# Reworking a Nanobody on a Response Regulator Receiver Domain

## The target and the starting design

The target is a response regulator receiver domain-containing protein from the bacterium Salinimicrobium. Receiver domains are signalling modules, typically switched by phosphorylation of an aspartate. The binder is a nanobody, a single antibody domain that reaches its target mainly through three loops, CDR1, CDR2 and CDR3. Both chains are numbered sequentially from their first residue, so nanobody numbers may differ from standard antibody schemes.

Target sequence: MKTNRELEILIVEDDLIISRLHKFSLKGALKNDIKIVGNGREALSYLDEVAEEKQKILVLLDLNMPVMNGWDFLEACHTRPYANQLVVMVVTSSLFRHDNKRALDYPRVMGFYSKPLRKEHIPQILEHPEVAPLIS

Starting design: EVKLVESGGGLVQPGGSLRLSCAASGSILILFRVGWYRQTPGKQRDLVADILISGRETYGDSVKGRFTISRDNTKNTVYLQMNSLKPEDTAVYYCYGLAIQGKMYWGQGTQVTVSS

Structure prediction before any mutation:
Amino acid sequence: MKTNRELEILIVEDDLIISRLHKFSLKGALKNDIKIVGNGREALSYLDEVAEEKQKILVLLDLNMPVMNGWDFLEACHTRPYANQLVVMVVTSSLFRHDNKRALDYPRVMGFYSKPLRKEHIPQILEHPEVAPLIS
Amino acid sequence: EVKLVESGGGLVQPGGSLRLSCAASGSILILFRVGWYRQTPGKQRDLVADILISGRETYGDSVKGRFTISRDNTKNTVYLQMNSLKPEDTAVYYCYGLAIQGKMYWGQGTQVTVSS
Repeated sequence: MKTNRELEILIVEDDLIISRLHKFSLKGALKNDIKIVGNGREALSYLDEVAEEKQKILVLLDLNMPVMNGWDFLEACHTRPYANQLVVMVVTSSLFRHDNKRALDYPRVMGFYSKPLRKEHIPQILEHPEVAPLIS
Repeated sequence: EVKLVESGGGLVQPGGSLRLSCAASGSILILFRVGWYRQTPGKQRDLVADILISGRETYGDSVKGRFTISRDNTKNTVYLQMNSLKPEDTAVYYCYGLAIQGKMYWGQGTQVTVSS
């Protein structure tokens, strides 16, 4: 049984300073609960457990993480039943050219940002039409 | 900066066809997704279709098989061919573009009315 009630917000980032900074920045703009996980495996396990209870899930995703990186996460979630519930914003310090083109070709990746997120990026993320109506 | 201008909306009978155009001013290369959302009064905007940087197309479930999106980069234009129109397709159709940093650009909207 699935309950489509609200927005889940998930930060996938192994750097605790960065993840807490992003949580603080988002909390300045919304009251929704925010979950932080440290790698793609933890993210996937969490989503597998809770996605049925949510209408949409906003994911802030770093690409470079131990255990399961952001690319491995994107490939794994692409085939999940909840794939279309995800709105993914890649937030990364990636050094490789063309990472933005590669990431943005995943259908549910809706943005690509350098970490840490800048103040002006928060409204851009939250105005997405699949996110904005669910912000509390 | 990109400015998007829609055209091609109008009144059509059920079963009819319309083709919407969205002309972009400025460089279309800064947009990795371009496409269409639609909105009925009092409701949220719903994805109709978009086309990704690779040429991959996505469609909302209610329009799949009836609508076709295409992109002409030489003309900085995106097209939405709408066939087999139903009264439920009545809405304001907004062209949109999504830049790499997540900035969204919106047209002013064009009305499509499907009525017998």

The nanobody sits over a helix end and the loop that follows it, target residues Leu104 to Met110. In CDR1, Phe32 rests against Leu104, while Arg33 hydrogen-bonds to the backbone of Pro107 and lies against Pro107 and Met110. In CDR2, Leu52 covers Asp105, Ser54 hydrogen-bonds to Asp105, and Arg56 bonds to the backbone of Asp105 while touching Pro107. In CDR3, Leu98 meets Met110, Gln101 forms a backbone hydrogen bond to Tyr113, and Met104 lies on His128 and Pro129. Framework residues close the far edge: Tyr37 and Trp106 at Pro129, with Tyr37 also bonded to Glu130, and Gln44 at Pro133.

Every structure and every verdict on binding here comes from computer prediction; nothing was measured in a laboratory. Each candidate alters the best design so far, called the reference, and replaces it only if predicted to bind better.

## Candidate 1: S54G

Ser54, in CDR2, hydrogen-bonds to the target's Asp105. The mutation S54G removes its side chain.

Set against the reference, the S54G candidate is predicted to be inferior in binding, so the starting design remains the reference. Gly54 makes no lasting contact with the target, although the binder's Arg33 gains a bond to the backbone of Val109. Glycine has no side chain to offer Asp105, which probably accounts for the loss.

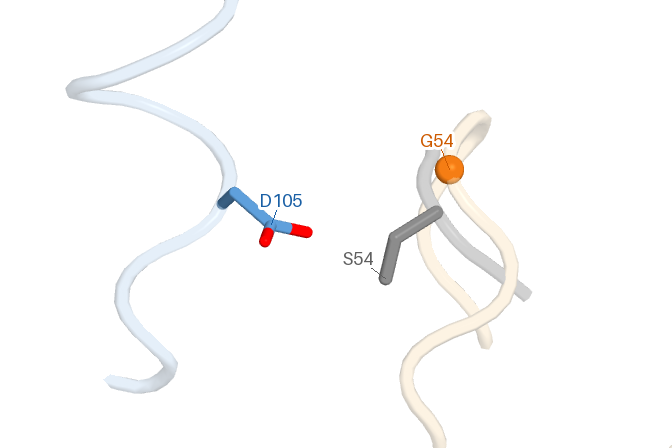
Close-up of S54G near target residue Asp105, with the old side chain in gray, the new one in orange and the target in blue. In every panel, a dashed line is a polar contact in that particular model; some don't hold up in repeat predictions, and the text doesn't count them.

## Candidate 2: S54R

The same serine, still bonded to Asp105, is now exchanged for a long, positively charged arginine by S54R.

Carrying S54R, the binder is probably weaker than the reference, which stays in place. Despite its charge, Arg54 settles into no stable contact with acidic Asp105. Arg33 again reaches the backbone of Val109 and Ile100 moves against Asn100, but the backbone bond from Gln101 to Tyr113 disappears. Arginine's bulk may be hard to accommodate where serine fitted.

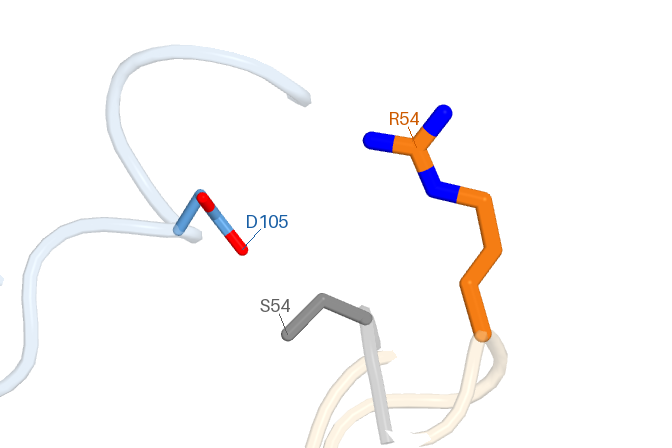
Close-up of S54R beside target residue Asp105.

## Candidate 3: R56F, G102F and M104F

Three mutations arrive together. In CDR2, Arg56 bonds to the backbone of Asp105 and touches Pro107. In CDR3, Gly102 only grazes Met110, Gly111, Tyr113 and Gln124, while Met104 lies on His128 and Pro129. All three become phenylalanine.

The trio is predicted to make the binder bind the target worse, and the reference is unchanged. Phe56 keeps Pro107 but not the hydrogen bond, Phe102 lies against Leu104, Gly111 and Phe112, and Phe104 holds its predecessor's contacts. Elsewhere, Arg33 bonds to the backbone of Val109 and the backbone of Tyr59 to Asn84, while Gln101 loses Tyr113. A phenylalanine side chain cannot hydrogen-bond as arginine does, which may contribute, but the three effects cannot be separated.

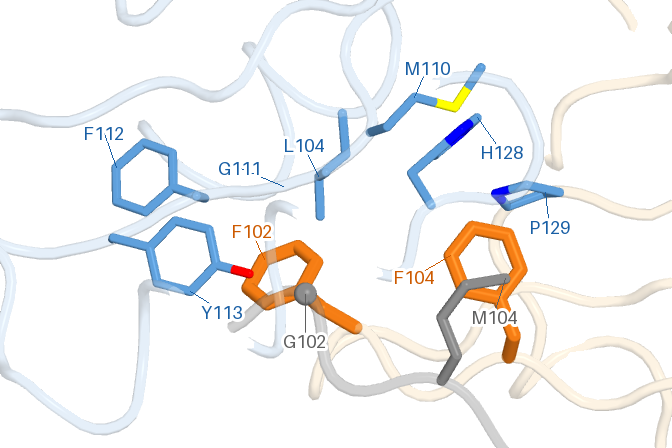
Close-up of G102F and M104F with target residues Leu104, Met110, Gly111, Phe112, Tyr113, His128 and Pro129.

## Candidate 4: I100Y

Ile100, in CDR3, makes only slight contact with the target's Asn100 and Leu104. I100Y puts a larger aromatic ring there.

Against the reference, the I100Y candidate's predicted binding is indistinguishable, so the mutation is not kept. Tyr100 lies against Asn100 and Phe112, a fuller set of contacts than before. Why these bring no predicted benefit is not evident from the contacts.

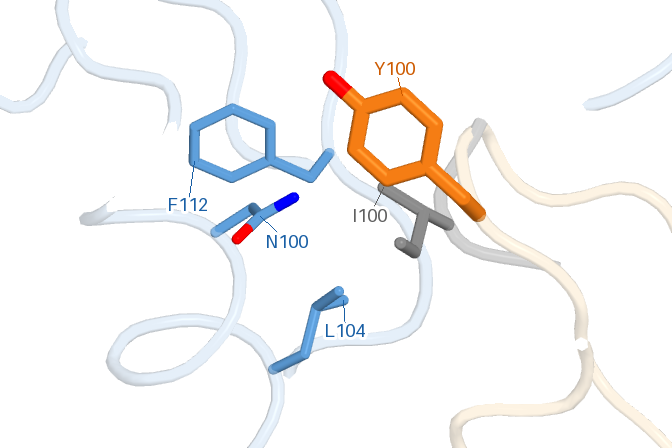
Close-up of I100Y with target residues Asn100, Leu104 and Phe112.

## Candidate 5: I100L

At the same position, I100L trades one branched hydrophobic side chain for another, again starting from light contact with Asn100 and Leu104.

Carrying I100L, the binder is probably no different from the reference, which stands. Leu100 merely brushes Leu104. Leucine and isoleucine are alike in size and greasiness, so a small effect is unsurprising.

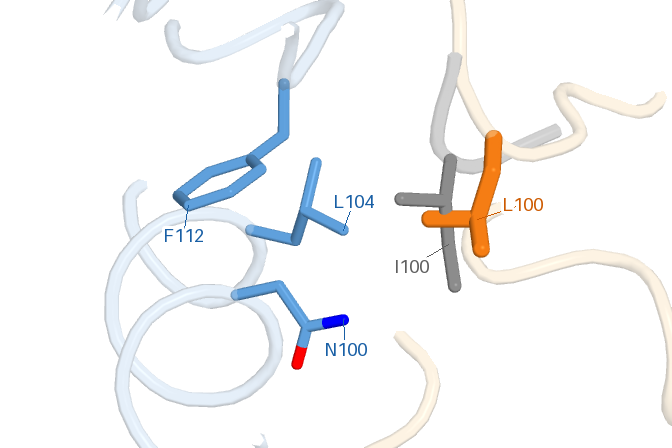
Close-up of I100L with target residues Asn100, Leu104 and Phe112.

## Candidate 6: L52P

Leu52, in CDR2, lies against Asp105. L52P replaces it with the more compact proline.

L52P is predicted to make the binder bind the target better, and the design carrying Pro52 becomes the reference. Pro52 still covers Asp105, but its surroundings shift. Arg33 now bonds to the backbone of Leu104 rather than Pro107, the backbone of Tyr59 bonds to Asn84, and Tyr96 comes to rest on Met110; Arg56 gives up its bond to the backbone of Asp105. Proline's smaller size may let the neighboring residues settle closer to the target.

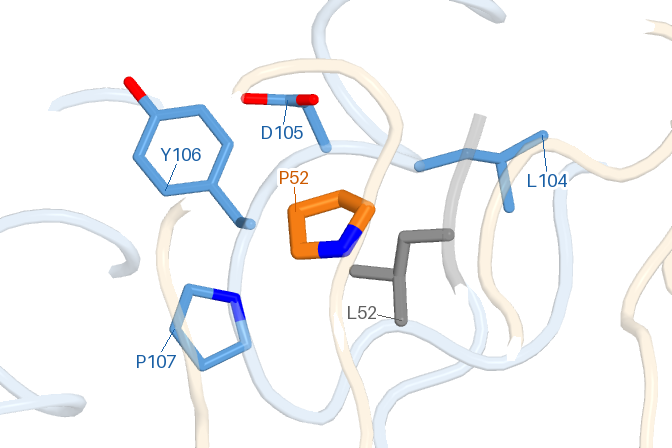
Close-up of L52P with target residues Leu104, Asp105, Tyr106 and Pro107.

## Candidate 7: S54L

In the Pro52 reference, Ser54 bonds to Asp105 twice over, through its backbone and through its side chain. S54L substitutes a hydrophobic residue.

Compared with the reference, the S54L candidate is predicted to be far inferior, and it is set aside. Leu54 only skims Asp105, though the backbone of neighboring Gly55 picks up a bond to the same residue. A greasy side chain can neither hydrogen-bond to the acidic aspartate nor answer its charge, a likely source of the penalty.

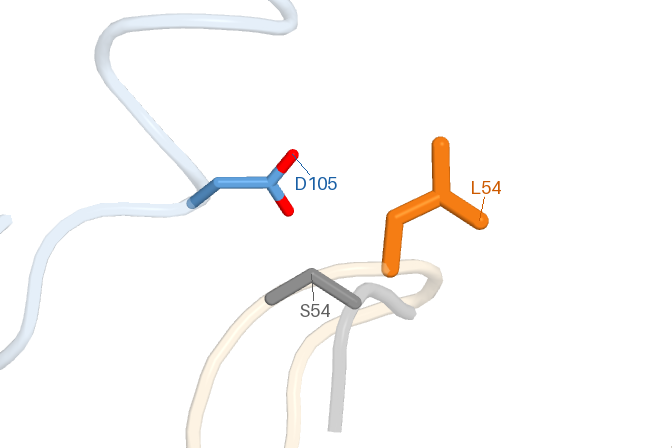
Close-up of S54L beside target residue Asp105.

## Candidate 8: Y96G

Tyr96, in CDR3, lies against the target's Met110. Y96G strips the position of its aromatic ring.

With Y96G, the binder is probably much weaker than the reference, which is retained. Gly96 has no stable contact with the target, and the hydrogen bond from Tyr37 to Glu130 is lost as well. The missing ring leaves Met110 without a hydrophobic partner at this point, which plausibly explains much of the drop.

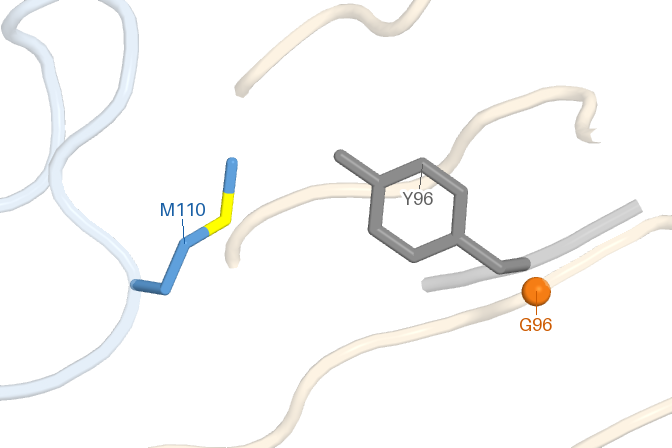
Close-up of Y96G beside target residue Met110.

## Candidate 9: I100L again

I100L returns, now alongside Pro52. In this reference Ile100 lies more firmly against Asn100.

The mutation is predicted to make the binder bind the target no differently, so Ile100 stays. Leu100 keeps the contact with Asn100, and framework residue Arg45 moves against Pro129. The close likeness of the two side chains again fits the result.

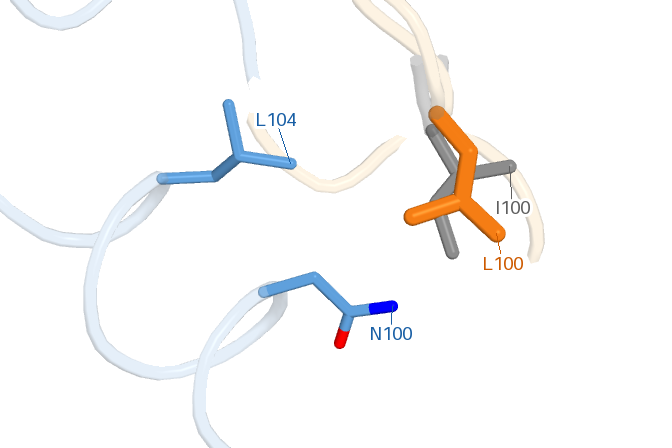
Close-up of I100L with target residues Asn100 and Leu104.

## Candidate 10: P52L, R56Y and M104G

P52L restores the original leucine over Asp105. Alongside it, R56Y alters a CDR2 residue that now only grazes His78, Tyr106 and Pro107, and M104G removes a CDR3 side chain in slight contact with Met110, His128 and Pro129.

Measured against the reference, this triple mutant is predicted to bind far less well, and none of its mutations is kept. Leu52 covers Asp105, Tyr56 lies on Pro107, and Gly104 has no lasting contact. Phe32 shifts from Lys101 to Met110, Arg33 returns to the backbone of Pro107 from that of Leu104, Tyr96 touches Pro129, and Asp61 loses a bond to Asn84. Undoing L52P, favorable when tested alone, may well contribute, but the shares of the other two are unknown.

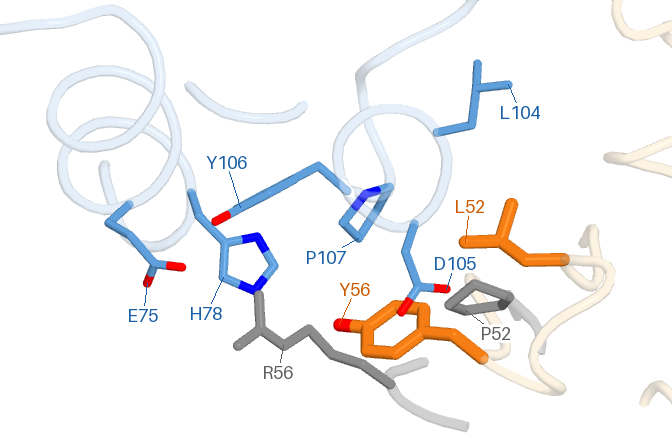
Close-up of R56Y and P52L with target residues Glu75, His78, Leu104, Asp105, Tyr106 and Pro107.

## Candidate 11: R33K

Arg33, in CDR1, hydrogen-bonds to the backbone of Leu104, Asp105 and Tyr106. R33K keeps the positive charge on a slimmer side chain.

Carrying R33K, the binder is probably stronger than the reference, and the design with Lys33 and Pro52 takes over that role. Lys33 bonds to the backbone of Tyr106 and Val109. That is no richer a set of contacts, so they do not plainly explain the gain; lysine's slimmer end group may simply fit better here.

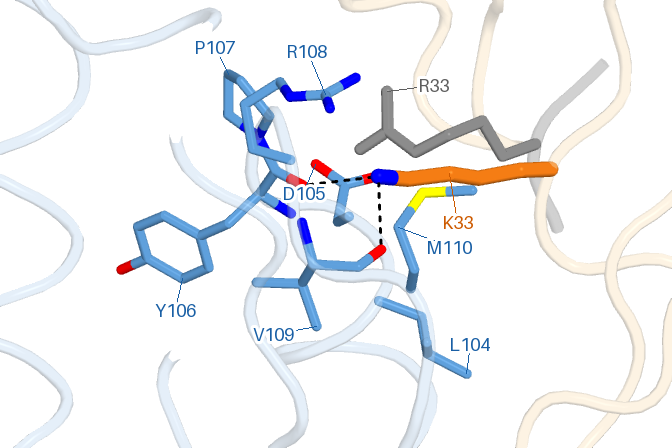
Close-up of R33K with target residues Leu104, Asp105, Tyr106, Pro107, Arg108, Val109 and Met110.

## Candidate 12: F32R, Y96M and L98I

Three hydrophobic positions change at once. Phe32 in CDR1 rests on Leu104, while Tyr96 and Leu98 in CDR3 both lie against Met110. They become arginine, methionine and isoleucine.

Together they are predicted to make the binder bind the target worse, and the reference holds. Arg32 still touches Leu104 and Ile98 still meets Met110, but Met96 finds no stable partner. Met104 gains His128, while Gln101 loses its backbone bond to Tyr113. The lost aromatic contact at position 96 recalls Y96G and may matter here, though no mutation can be singled out.

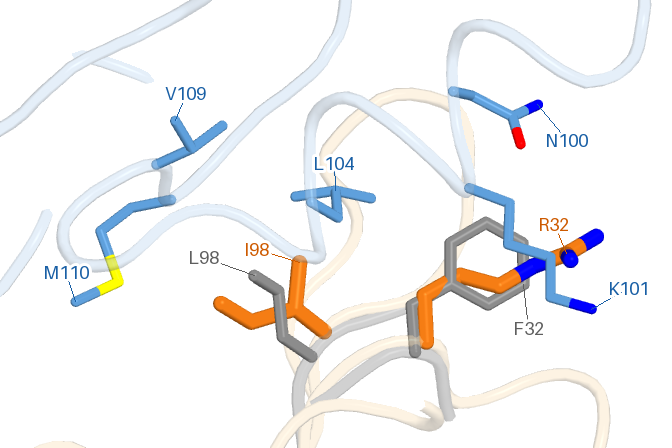
Close-up of F32R and L98I with target residues Asn100, Lys101, Leu104, Val109 and Met110.

## Candidate 13: Q101Y

Gln101, in CDR3, forms a backbone hydrogen bond to Tyr113 and also lies against it. Q101Y changes the side chain to an aromatic one.

Set beside the reference, the Q101Y candidate shows no discernible difference in predicted binding and is not adopted. Tyr101 keeps both contacts with Tyr113 and adds a backbone bond to Gln124. Since the hydrogen bonding here comes from the backbone, the side chain's identity may count for little.

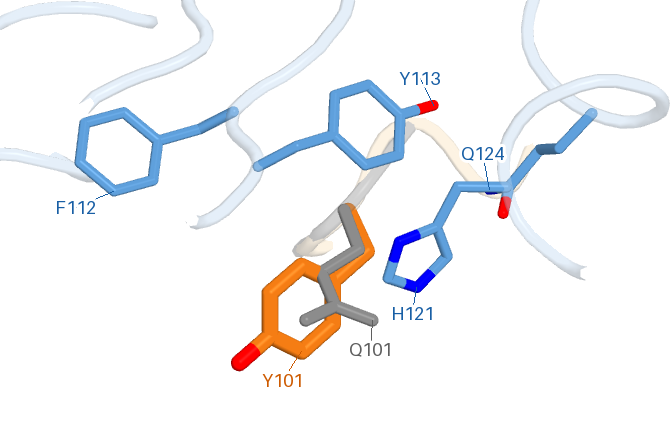
Close-up of Q101Y with target residues Phe112, Tyr113, His121 and Gln124.

## Candidate 14: P52Y

Pro52 lies over Asp105. P52Y installs a large aromatic residue that can also hydrogen-bond.

With P52Y, the binder is probably far weaker than the reference, which is kept. Tyr52 does bond to the backbone of Asp105 while resting on it. Phe32 also touches Asp105, Lys33 reaches the backbone of Pro107, and Gln44 bonds to Gln55. Against this, Ser54 loses its side-chain bond to Asp105, Asp61 its bond to Asn84, and Gln101 its bond to Tyr113. Tyrosine's bulk may push these neighbors out of place.

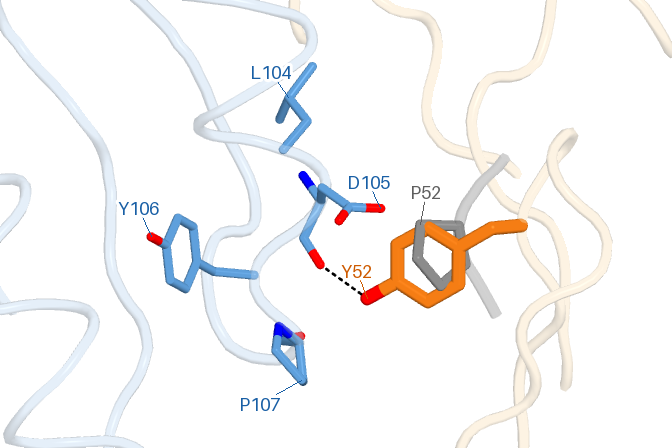
Close-up of P52Y with target residues Leu104, Asp105, Tyr106 and Pro107.

## Candidate 15: F32Y, S54R and G102D

Phe32 rests on Leu104, Ser54 bonds to Asp105 through backbone and side chain, and Gly102 grazes Met110, Gly111, Phe112 and Tyr113. The mutations bring in tyrosine, arginine and aspartate.

As a set, they are predicted to leave binding to the target no different, and the reference does not change. Tyr32 touches Lys101 and Leu104, and Arg54 keeps only the backbone bond to Asp105. Asp102 lies along Gly111, Phe112 and Tyr113 and bonds to the backbone of Phe112. Arg56 gains His78, and Gln101 loses Tyr113. Gains and losses may cancel, which would hide the individual effects.

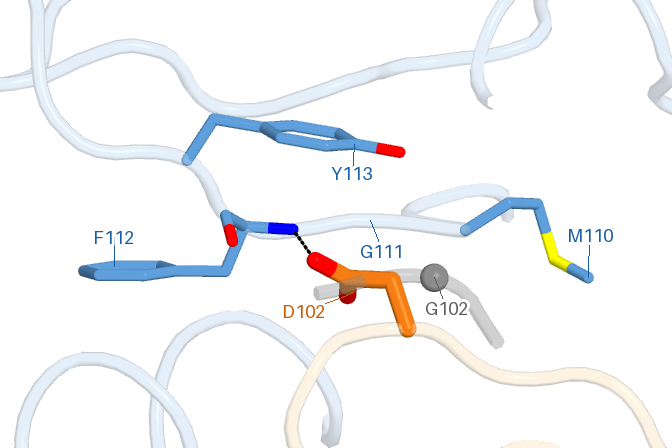
Close-up of G102D with target residues Met110, Gly111, Phe112 and Tyr113.

## Candidate 16: Q101N

Gln101 again starts with its backbone bond to Tyr113 and its contact with that ring. Q101N shortens the side chain but keeps its polar amide.

The Q101N candidate and the reference are predicted to be indistinguishable in binding, so Gln101 remains. Asn101 leaves Tyr113 and forms a backbone bond to Gln124 instead. As with Q101Y, a backbone bond survives the swap, which may be why little changes.

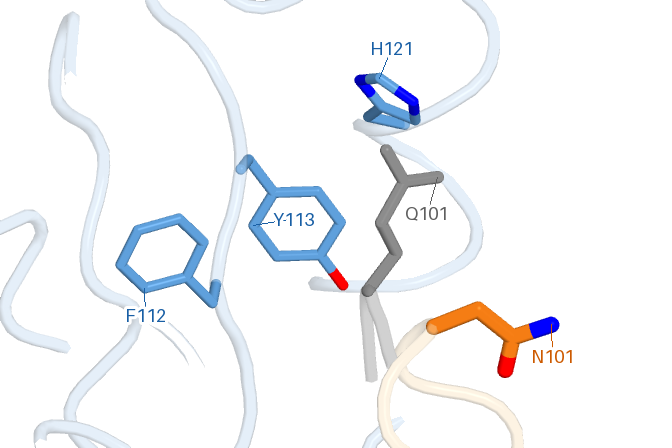
Close-up of Q101N with target residues Phe112, Tyr113 and His121.

## Candidate 17: S54H, R56L and Q101N

Q101N comes back with two CDR2 mutations. Ser54 holds Asp105 by backbone and side chain, Arg56 bonds to His78 and lies on Pro107, and Gln101 has its usual contacts with Tyr113.

Carrying all three, the binder is probably stronger than the reference, and the combination is carried forward. His54 keeps the backbone bond to Asp105, Leu56 lightly touches His78, Asp105 and Pro107, and Asn101 bonds through its backbone to Gln124. Ile100, itself unchanged, now also lies against Lys101 and Leu104. That added hydrophobic contact with Leu104 may help. Q101N made no difference alone, but S54H and R56L were never tested singly, so the credit stays shared.

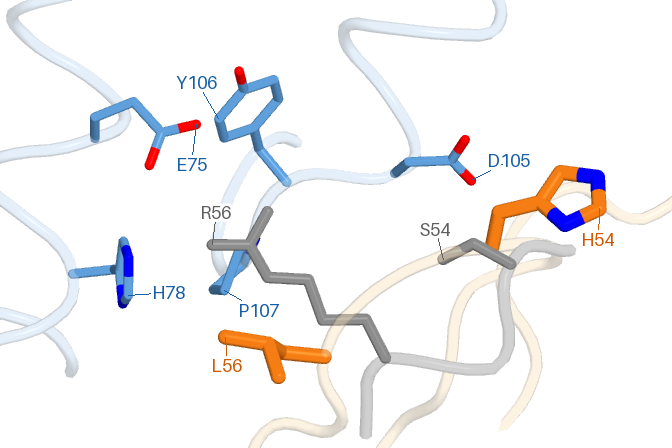
Close-up of R56L and S54H with target residues Glu75, His78, Asp105, Tyr106 and Pro107.

## Candidate 18: L98Q

Leu98, in CDR3, lies against Met110. L98Q replaces it with a polar side chain of similar length.

L98Q is predicted to make the binder bind the target much worse, and the reference survives. Gln98 still touches Met110 and even bonds to its backbone, while Asn101 loses its backbone bond to Gln124. A polar group is a poorer match than leucine for Met110's hydrophobic side chain, and the new hydrogen bond apparently does not compensate.

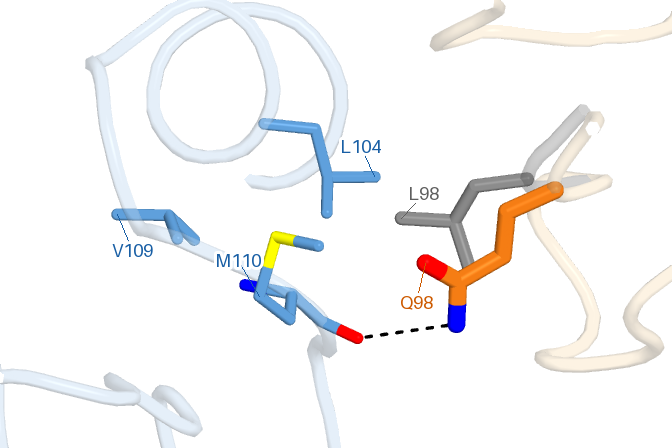
Close-up of L98Q with target residues Leu104, Val109 and Met110.

## The final design

The best design overall is the one from candidate 17, which carries R33K, L52P, S54H, R56L and Q101N. It is predicted to bind far better than the starting design, and its modelled interface is a confident one. Whether it binds in reality is unknown.

Final design: EVKLVESGGGLVQPGGSLRLSCAASGSILILFKVGWYRQTPGKQRDLVADIPIHGLETYGDSVKGRFTISRDNTKNTVYLQMNSLKPEDTAVYYCYGLAINGKMYWGQGTQVTVSS

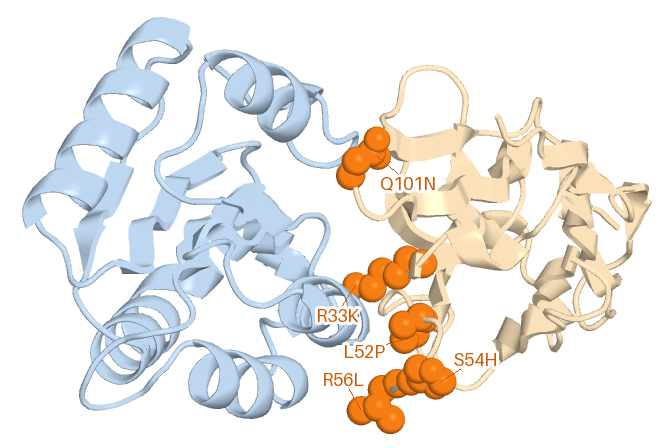
The whole final complex, with the target in pale blue, the binder in pale orange and the side chains that differ from the start as orange spheres.

## What this target wants from a binder

The predictions favor a hydrophobic patch in CDR3 facing the target's Met110. Position 96 wants an aromatic residue, since tyrosine's removal was costly alone and its replacement by methionine came with a loss in a group. Position 98 wants a greasy side chain, and a polar one is best avoided even if it gains a hydrogen bond.

Around Asp105, position 52 favors compact proline over leucine or bulky tyrosine. Position 54 should keep hold of Asp105: glycine, leucine and, in the starting design, arginine all lost firm contact and fared worse. Histidine and a later arginine kept the backbone bond and appeared in groups that did not suffer, so serine is not essential. Position 33 suits a positively charged residue that reaches the target's backbone, with lysine preferred to arginine.

Other positions look more forgiving. Position 100 accepts isoleucine, leucine or tyrosine, and position 101 accepts glutamine, asparagine or tyrosine. Position 56 does not seem to need arginine, as leucine belongs to the best design, but it was never tested alone. The same doubt covers positions 32, 102 and 104, altered only in groups.

The broader lesson is that more contacts do not guarantee better predicted binding. At this site, the predictions favor side chains that match their neighbors in size and polarity.